Biochemist: The target is a PH domain-containing protein from Cellulophaga: MRTFNLTESDTTILLKKDKAEIENWIENLEFINTELEYFTEIETKILKDNSINQLIQTLKRGNTLKLGILYRCESNMSKIRECDSMQCDTYYLNNHEKNRTSYLEHMKLCYQLKTKIYDNLLKFKVT

The starting binder is a nanobody, numbered sequentially along its chain: DVQLVESGGGLVQPGGSLRLSCAASESISSSYQMAWYRQGPGEQRELVAVIFSDGSIKYADSVKGRFTISRDNAKNMVYLLMSNLRPEDTAVYYCNRNAAKPWGQGTQVTVSS

The two are predicted to dock like this:
């Protein structure tokens, strides 16, 4: 029968899962950059709505800054092997929880923009 | 559709300076943000500096005070002036608008004594 010790082994598992999650978030935000370029073209050429343009620019800024933070977090996770104290492990785990909250809040805004663009496109009449 | 070509890299000693250039194939409107990224050997990509569409600038903490990003829209150019270079600045440097793929070939900066 296999048993697990919850101390450092579980901490190592948690840090590895956090690193994989950051890698996934980076991929998602890189794709959102591509989508935001398409949304800029849709707004400029079709919707012509200044409130949508302002929201797009706000999210472009937020996406760039969030992605920069996540790139740094991914790099710092590579240094965890040089960190062999419980205080150091706790620091990375707590910082990741802050990043998760911030990431999810940003993604909610991105989903809201996407929905708003689709709703406006569905209402758009070509005359 | 805008092609971005990086240049100006090279080998330099610690404490030295380099100026990187990013040439755009067409006008880079102020409505586009422009950024420099870098990726060292075996490392992840890092945002180095960005000029946002409103003209505000942000630097990575690791380069703040040593690097200066600028752009010249009349010449379709973005620059990165690097001073007081350190071995950890060794990387391929990329210019990109909005961090969108594809990435260019970049320009190699090597800081070695």
């Amino acid at each position: 029968m296999r048993t697990f010790n919850l101390t450092e082994s579980d901490t190592t598992i948690l840090l590895k899962k956090d690193k994989a999650e950051i890698e996934n978030w980076i991929e998602n935000l890189e794709f959102i950059n591509t989508e935001l370029e398409y949304f800029t073209e849709i707004e400029t050429k079709i919707l012509k709505d200044n409130s949508i343009n302002q929201l797009i620019q706000t999210l472009k800024r937020g996406n760039t800054l969030k992605l920069g933070i996540l790139y740094r977090c991914e790099s710092n996770m590579s240094k965890i092997r040089e960190c062999d104290s419980m205080q150091c492990d706790t620091y990375y785990l707590n910082n990741h929880e802050k990043n998760r909250t911030s990431y999810l809040e940003h993604m909610k805004l991105c989903y809201q923009l996407k929905t708003k663009i689709y709703d406006n496109l569905l209402k758009f009449k070509v005359t | 559709d805008v092609q971005l070509v990086e240049s100006g890299g090279g080998l330099v000693q610690p404490g030295g300076s380099l100026r990187l250039s990013c040439a755009a194939s067409e006008s880079i409107s102020s409505s586009y943000q422009m950024a420099w990224y870098r990726q060292g050997p075996g490392e992840q990509r890092e945002l180095v500096a960005v000029i946002f569409s409103d003209g505000s600038i942000k630097y990575a903490d690791s380069v703040k005070g040593r690097f200066t990003i600028s752009r010249d829209n009349a010449k379709n150019m973005v620059y990165l002036l690097m001073s007081n270079l350190r071995p950890e600045d060794t990387a391929v440097y990329y210019c990109n608008r909005n961090a969108a793929k594809p990435w260019g070939q970049g320009t190699q900066v090597t800081v070695s004594s």

Structural biologist: All the structures and binding outcomes here are computer predictions, not measurements.

Biochemist: What does the first trial, N98Y in the binder's CDR3, do?

Structural biologist: It ranks far lower than the starting design, our initial template. N98 lies against target E37 and hydrogen-bonds to it, while its backbone bonds to target N33. Tyrosine yields no reliable pose, perhaps because its ring is too large for this polar spot.

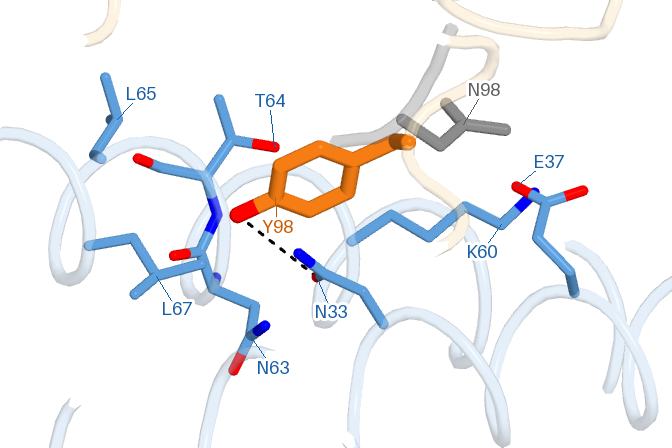
N98Y near target N33 and E37, with the old side chain gray, the new one orange and target residues blue. In every panel, a dashed line is a polar contact in that particular model; the text counts only contacts that most of the models share.

Biochemist: And F52E, in CDR2?

Structural biologist: Computed binding goes down sharply. F52 rests on target R61, T64 and L65, and the glutamate variant cannot be placed with confidence. A negative charge might seem to suit that arginine, but probably cannot replace the ring's nonpolar packing.

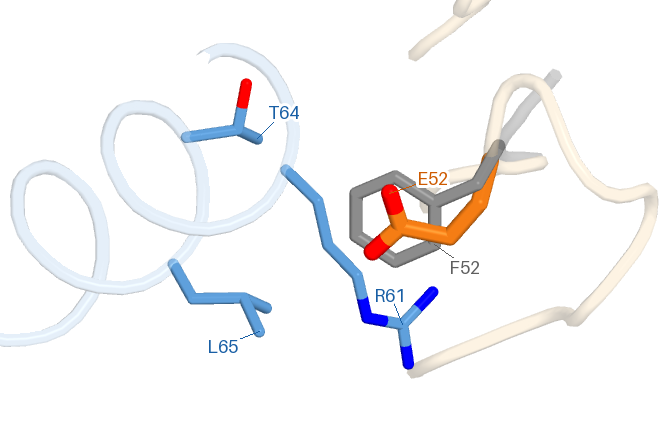
F52E overlaid on the earlier pose, beside target R61, T64 and L65.

Biochemist: How does N98K fare?

Structural biologist: It scores far below the template. Lysine could in principle pair with target E37, yet no convincing complex emerges. The short asparagine's hydrogen-bond geometry may matter more than opposite charges.

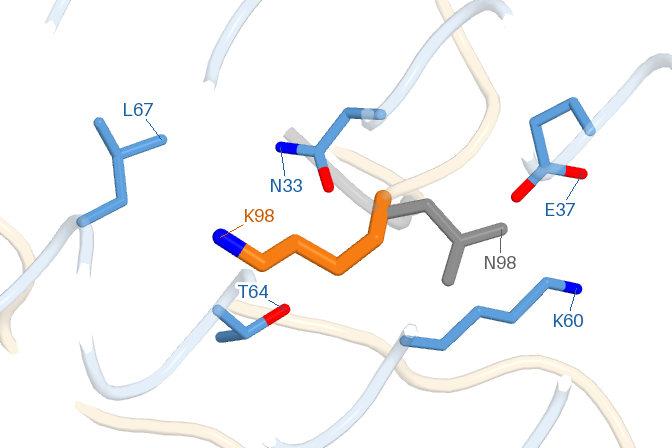
N98K overlaid on the earlier pose, near target N33, E37 and K60.

Biochemist: What about F52W?

Structural biologist: That ranks lower. Tryptophan is still aromatic, but its pose is uncertain. The double ring may fit less well where phenylalanine meets target R61, T64 and L65.

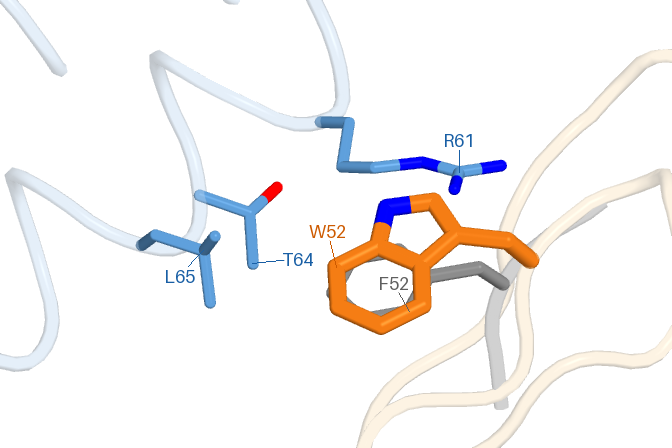
F52W with target R61, T64 and L65.

Biochemist: What happens with N98L?

Structural biologist: It is predicted to bind much more weakly, and has no dependable pose. Leucine is close to asparagine in size but its side chain cannot hydrogen-bond to target E37, suggesting that this position needs polarity as well as fit.

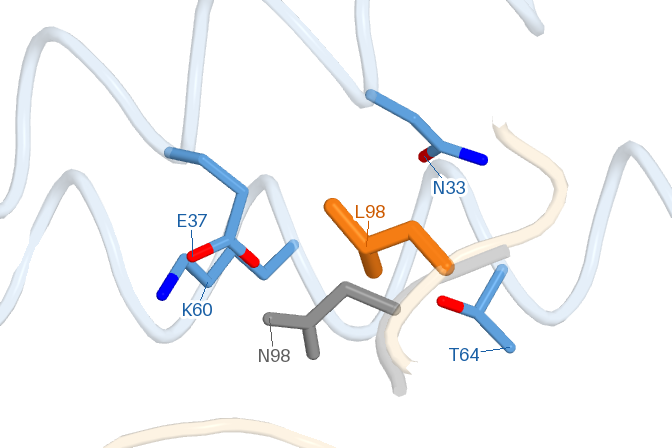
N98L near target N33, E37, K60 and T64.

Biochemist: And F52Y?

Structural biologist: It ranks far lower. Only a hydroxyl is added to the ring that meets target R61, T64 and L65, yet the binder's placement becomes unclear. Burying that polar group without a partner could be the cost.

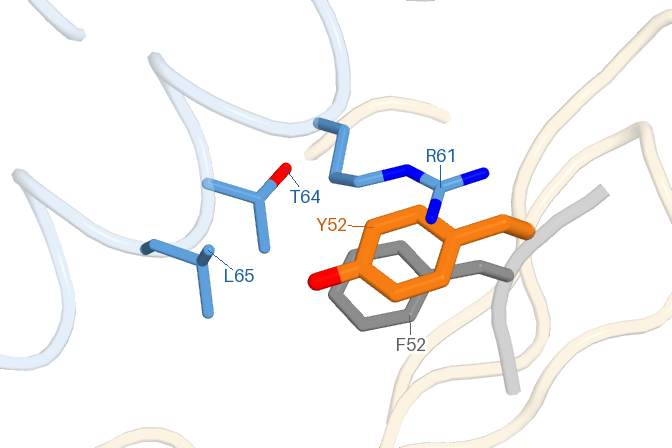
F52Y beside target R61, T64 and L65.

Biochemist: In CDR1, what does Q33L do?

Structural biologist: Computed binding goes down steeply. The binder's Q33 hydrogen-bonds to target T64, which leucine's side chain cannot do. That loss is a plausible cause, though there is no trustworthy pose to inspect.

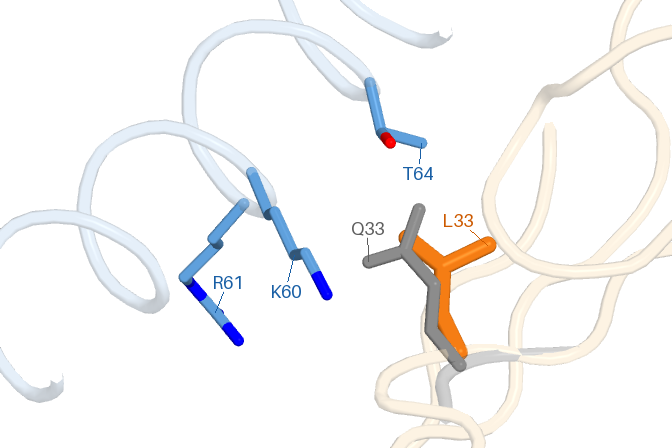
Q33L overlaid on the earlier pose, with target K60, R61 and T64.

Biochemist: What about K58Y, in CDR2?

Structural biologist: It ranks higher and becomes the template. Both side chains lie against target L65, but an aromatic ring probably offers leucine a better nonpolar surface than a flexible, charged lysine does. The binder's framework residue Q44 also picks up a contact with target S75.

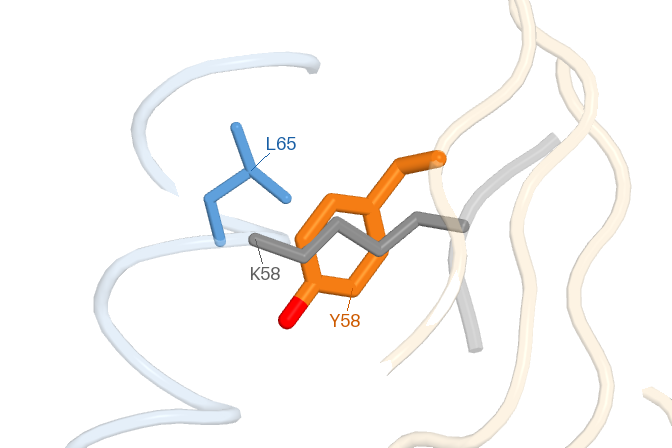
K58Y beside target L65.

Biochemist: And S31N, in CDR1?

Structural biologist: This is predicted to bind more tightly, so the template now carries S31N+K58Y. Serine only grazes target Q57. Asparagine hydrogen-bonds to target N53, and its backbone bonds to target Q57 and K60. The longer amide may help seat the loop against this polar patch.

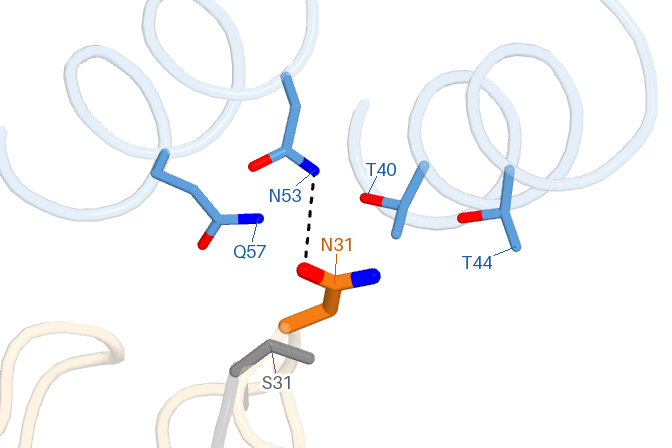
S31N with target T40, T44, N53 and Q57.

Biochemist: What does N31A do at that same position?

Structural biologist: It scores far below the template, with no well-defined pose. Alanine has no side-chain group to bond to target N53, and the backbone bonds to target Q57 and K60 may be disturbed too. A polar residue seems preferable in this arrangement.

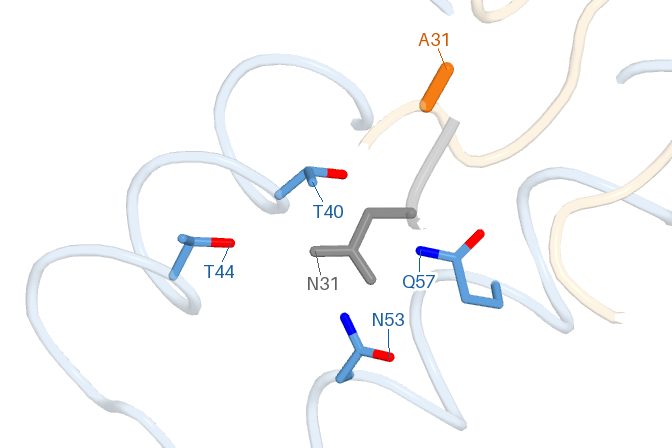
N31A overlaid on the earlier pose, near target N53 and Q57.

Biochemist: How about Y58F?

Structural biologist: It ranks about level, and the template keeps Y58. Either ring contacts target L65, so the hydroxyl appears dispensable. The bond from binder N31 to target N53 disappears without an evident penalty, so that bond alone is unlikely to explain the results at position 31.

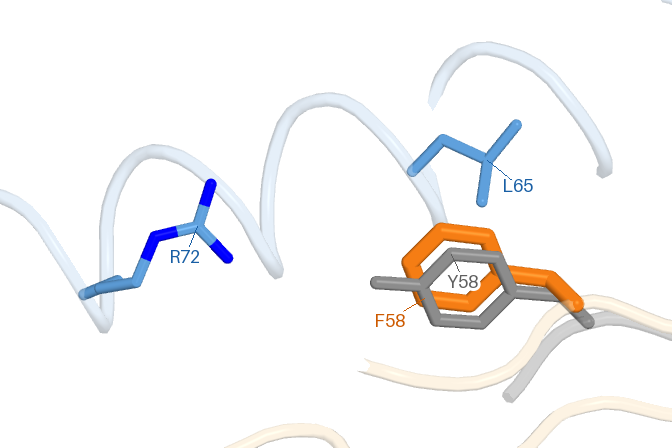
Y58F with target L65 and R72.

Biochemist: And F52L?

Structural biologist: Computed binding goes far down. In this template F52 sits against target R61 and L65, whereas the leucine variant finds no reliable placement. Being hydrophobic is apparently insufficient without the ring's size and flat shape.

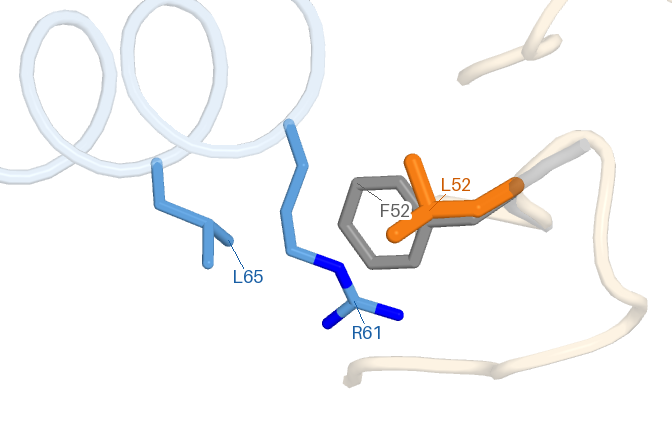
F52L overlaid on the earlier pose, beside target R61 and L65.

Biochemist: What comes of Q33H?

Structural biologist: It scores below the template. Here Q33 rests against target K60 and hydrogen-bonds both to that residue's backbone and to target T64. Histidine keeps the packing but makes neither bond, and binder N31 loses its bond to target N53. The rigid ring probably cannot put its polar atoms where glutamine does.

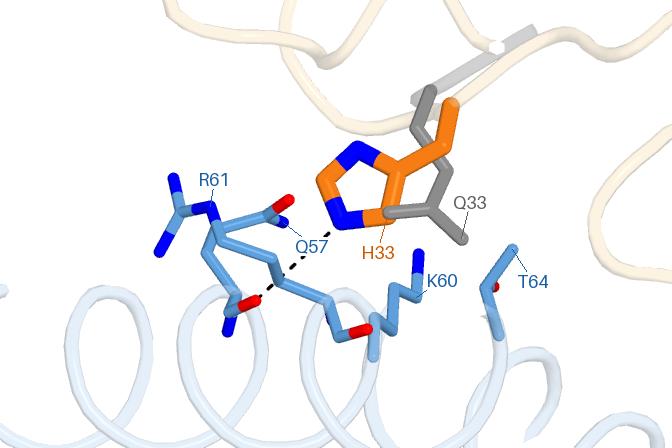
Q33H among target Q57, K60, R61 and T64.

Biochemist: What about F52S?

Structural biologist: It is predicted to bind far more weakly, and its pose is unresolved. Small, polar serine presumably leaves bare the surface of target R61 and L65 that phenylalanine covers.

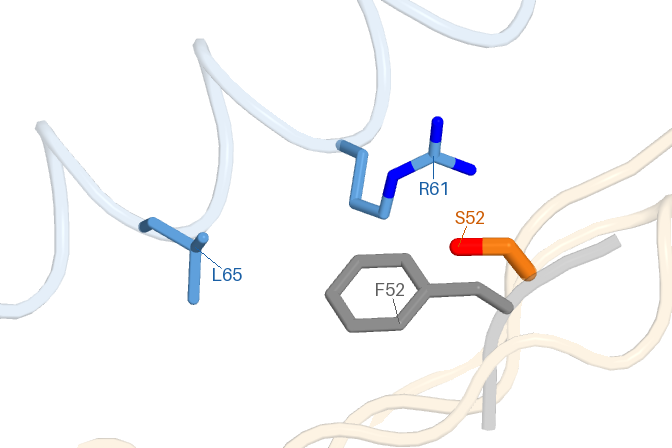
F52S with target R61 and L65.

Biochemist: In CDR3, how does K101R fare?

Structural biologist: It ranks far higher and joins the template. Lysine only brushes target E30, whereas arginine forms a salt bridge with it, lies against target Y71 and bonds to that tyrosine through its own backbone. The flat, charged guanidinium group plausibly suits a site with both a carboxylate and an aromatic ring.

The binder also shifts. In its framework, Y37 now meets target G68, and Q44 meets target R72 and N76. Binder N31 gives up its bonds to target N53, Q57 and K60, so the gain may reflect the whole rearrangement.

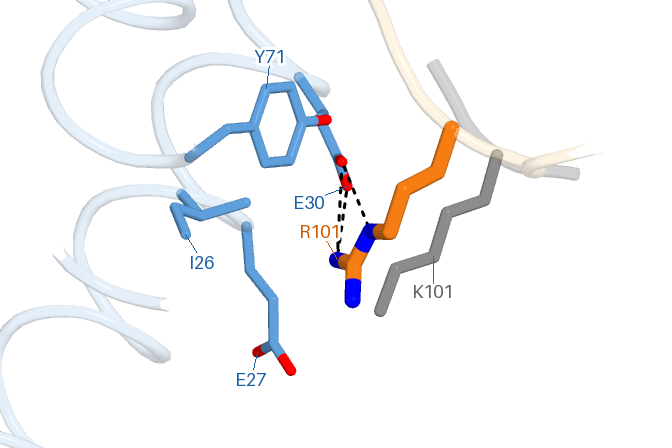
K101R with the old binder overlaid on the new pose, near target I26, E27, E30 and Y71.

Biochemist: And R101G?

Structural biologist: That scores far below the template, so R101 stays. Glycine loses the interactions with target E30 and Y71 and makes no consistent contact of its own. The binder moves again, losing the framework contacts with target G68, R72 and N76. Binder N31 regains bonds to target N53 and Q57, and binder Y32 meets target T40, but these do not compensate. This supports the idea that arginine anchors the higher-ranking pose.

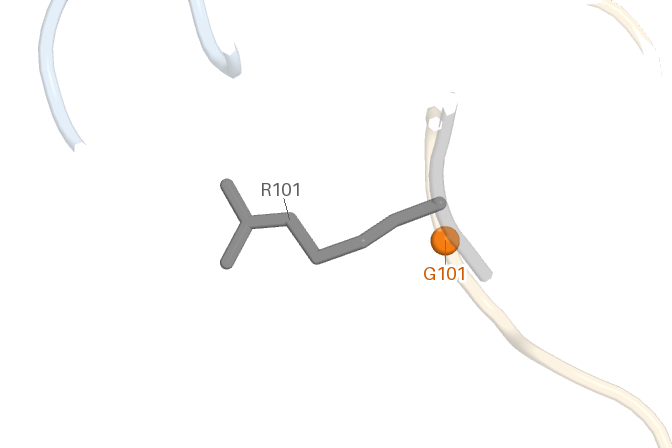
R101G with the old binder overlaid on the new pose and no target residue near enough to draw.

Biochemist: Which design is best overall?

Structural biologist: The one carrying S31N+K58Y+K101R, which ranks far higher than the start and has a confidently predicted interface: DVQLVESGGGLVQPGGSLRLSCAASESISSNYQMAWYRQGPGEQRELVAVIFSDGSIYYADSVKGRFTISRDNAKNMVYLLMSNLRPEDTAVYYCNRNAARPWGQGTQVTVSS

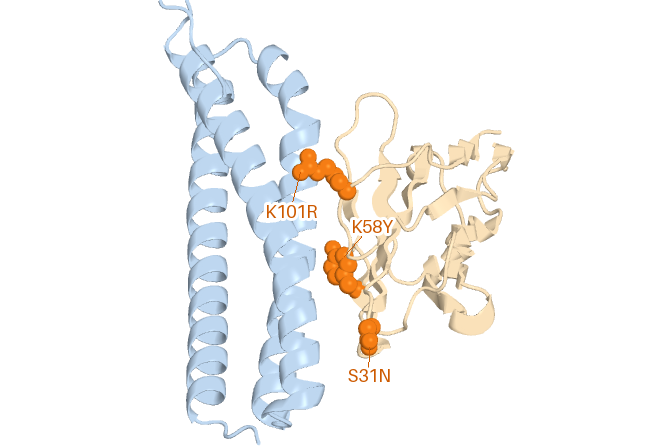
The whole final complex, with the target pale blue, the binder pale orange and the S31N+K58Y+K101R side chains as orange spheres.

Biochemist: What does this target want from a binder?

Structural biologist: Against this helical surface, the predictions favor arginine at binder position 101, reaching target E30 and Y71. In CDR2 they favor phenylalanine at 52, on target R61 and T64 in the final pose, and either tyrosine or phenylalanine at 58, on target L65. They also favor hydrogen-bonding amides: binder Q33 for target T64, and binder N98 for target E37, with its backbone bonding to target N33. Asparagine at 31 helps in the earlier pose, but its value alongside R101 is untested.

Other binder residues make modelled contacts that no trial probes, including D54 in a salt bridge with target R61, and framework Y37 and W103 against target Y71.

The predictions argue against replacing the binder's F52, even with another aromatic, trading Q33 for leucine or histidine, putting bulky, hydrophobic or positively charged side chains at 98, or removing the side chain at 101.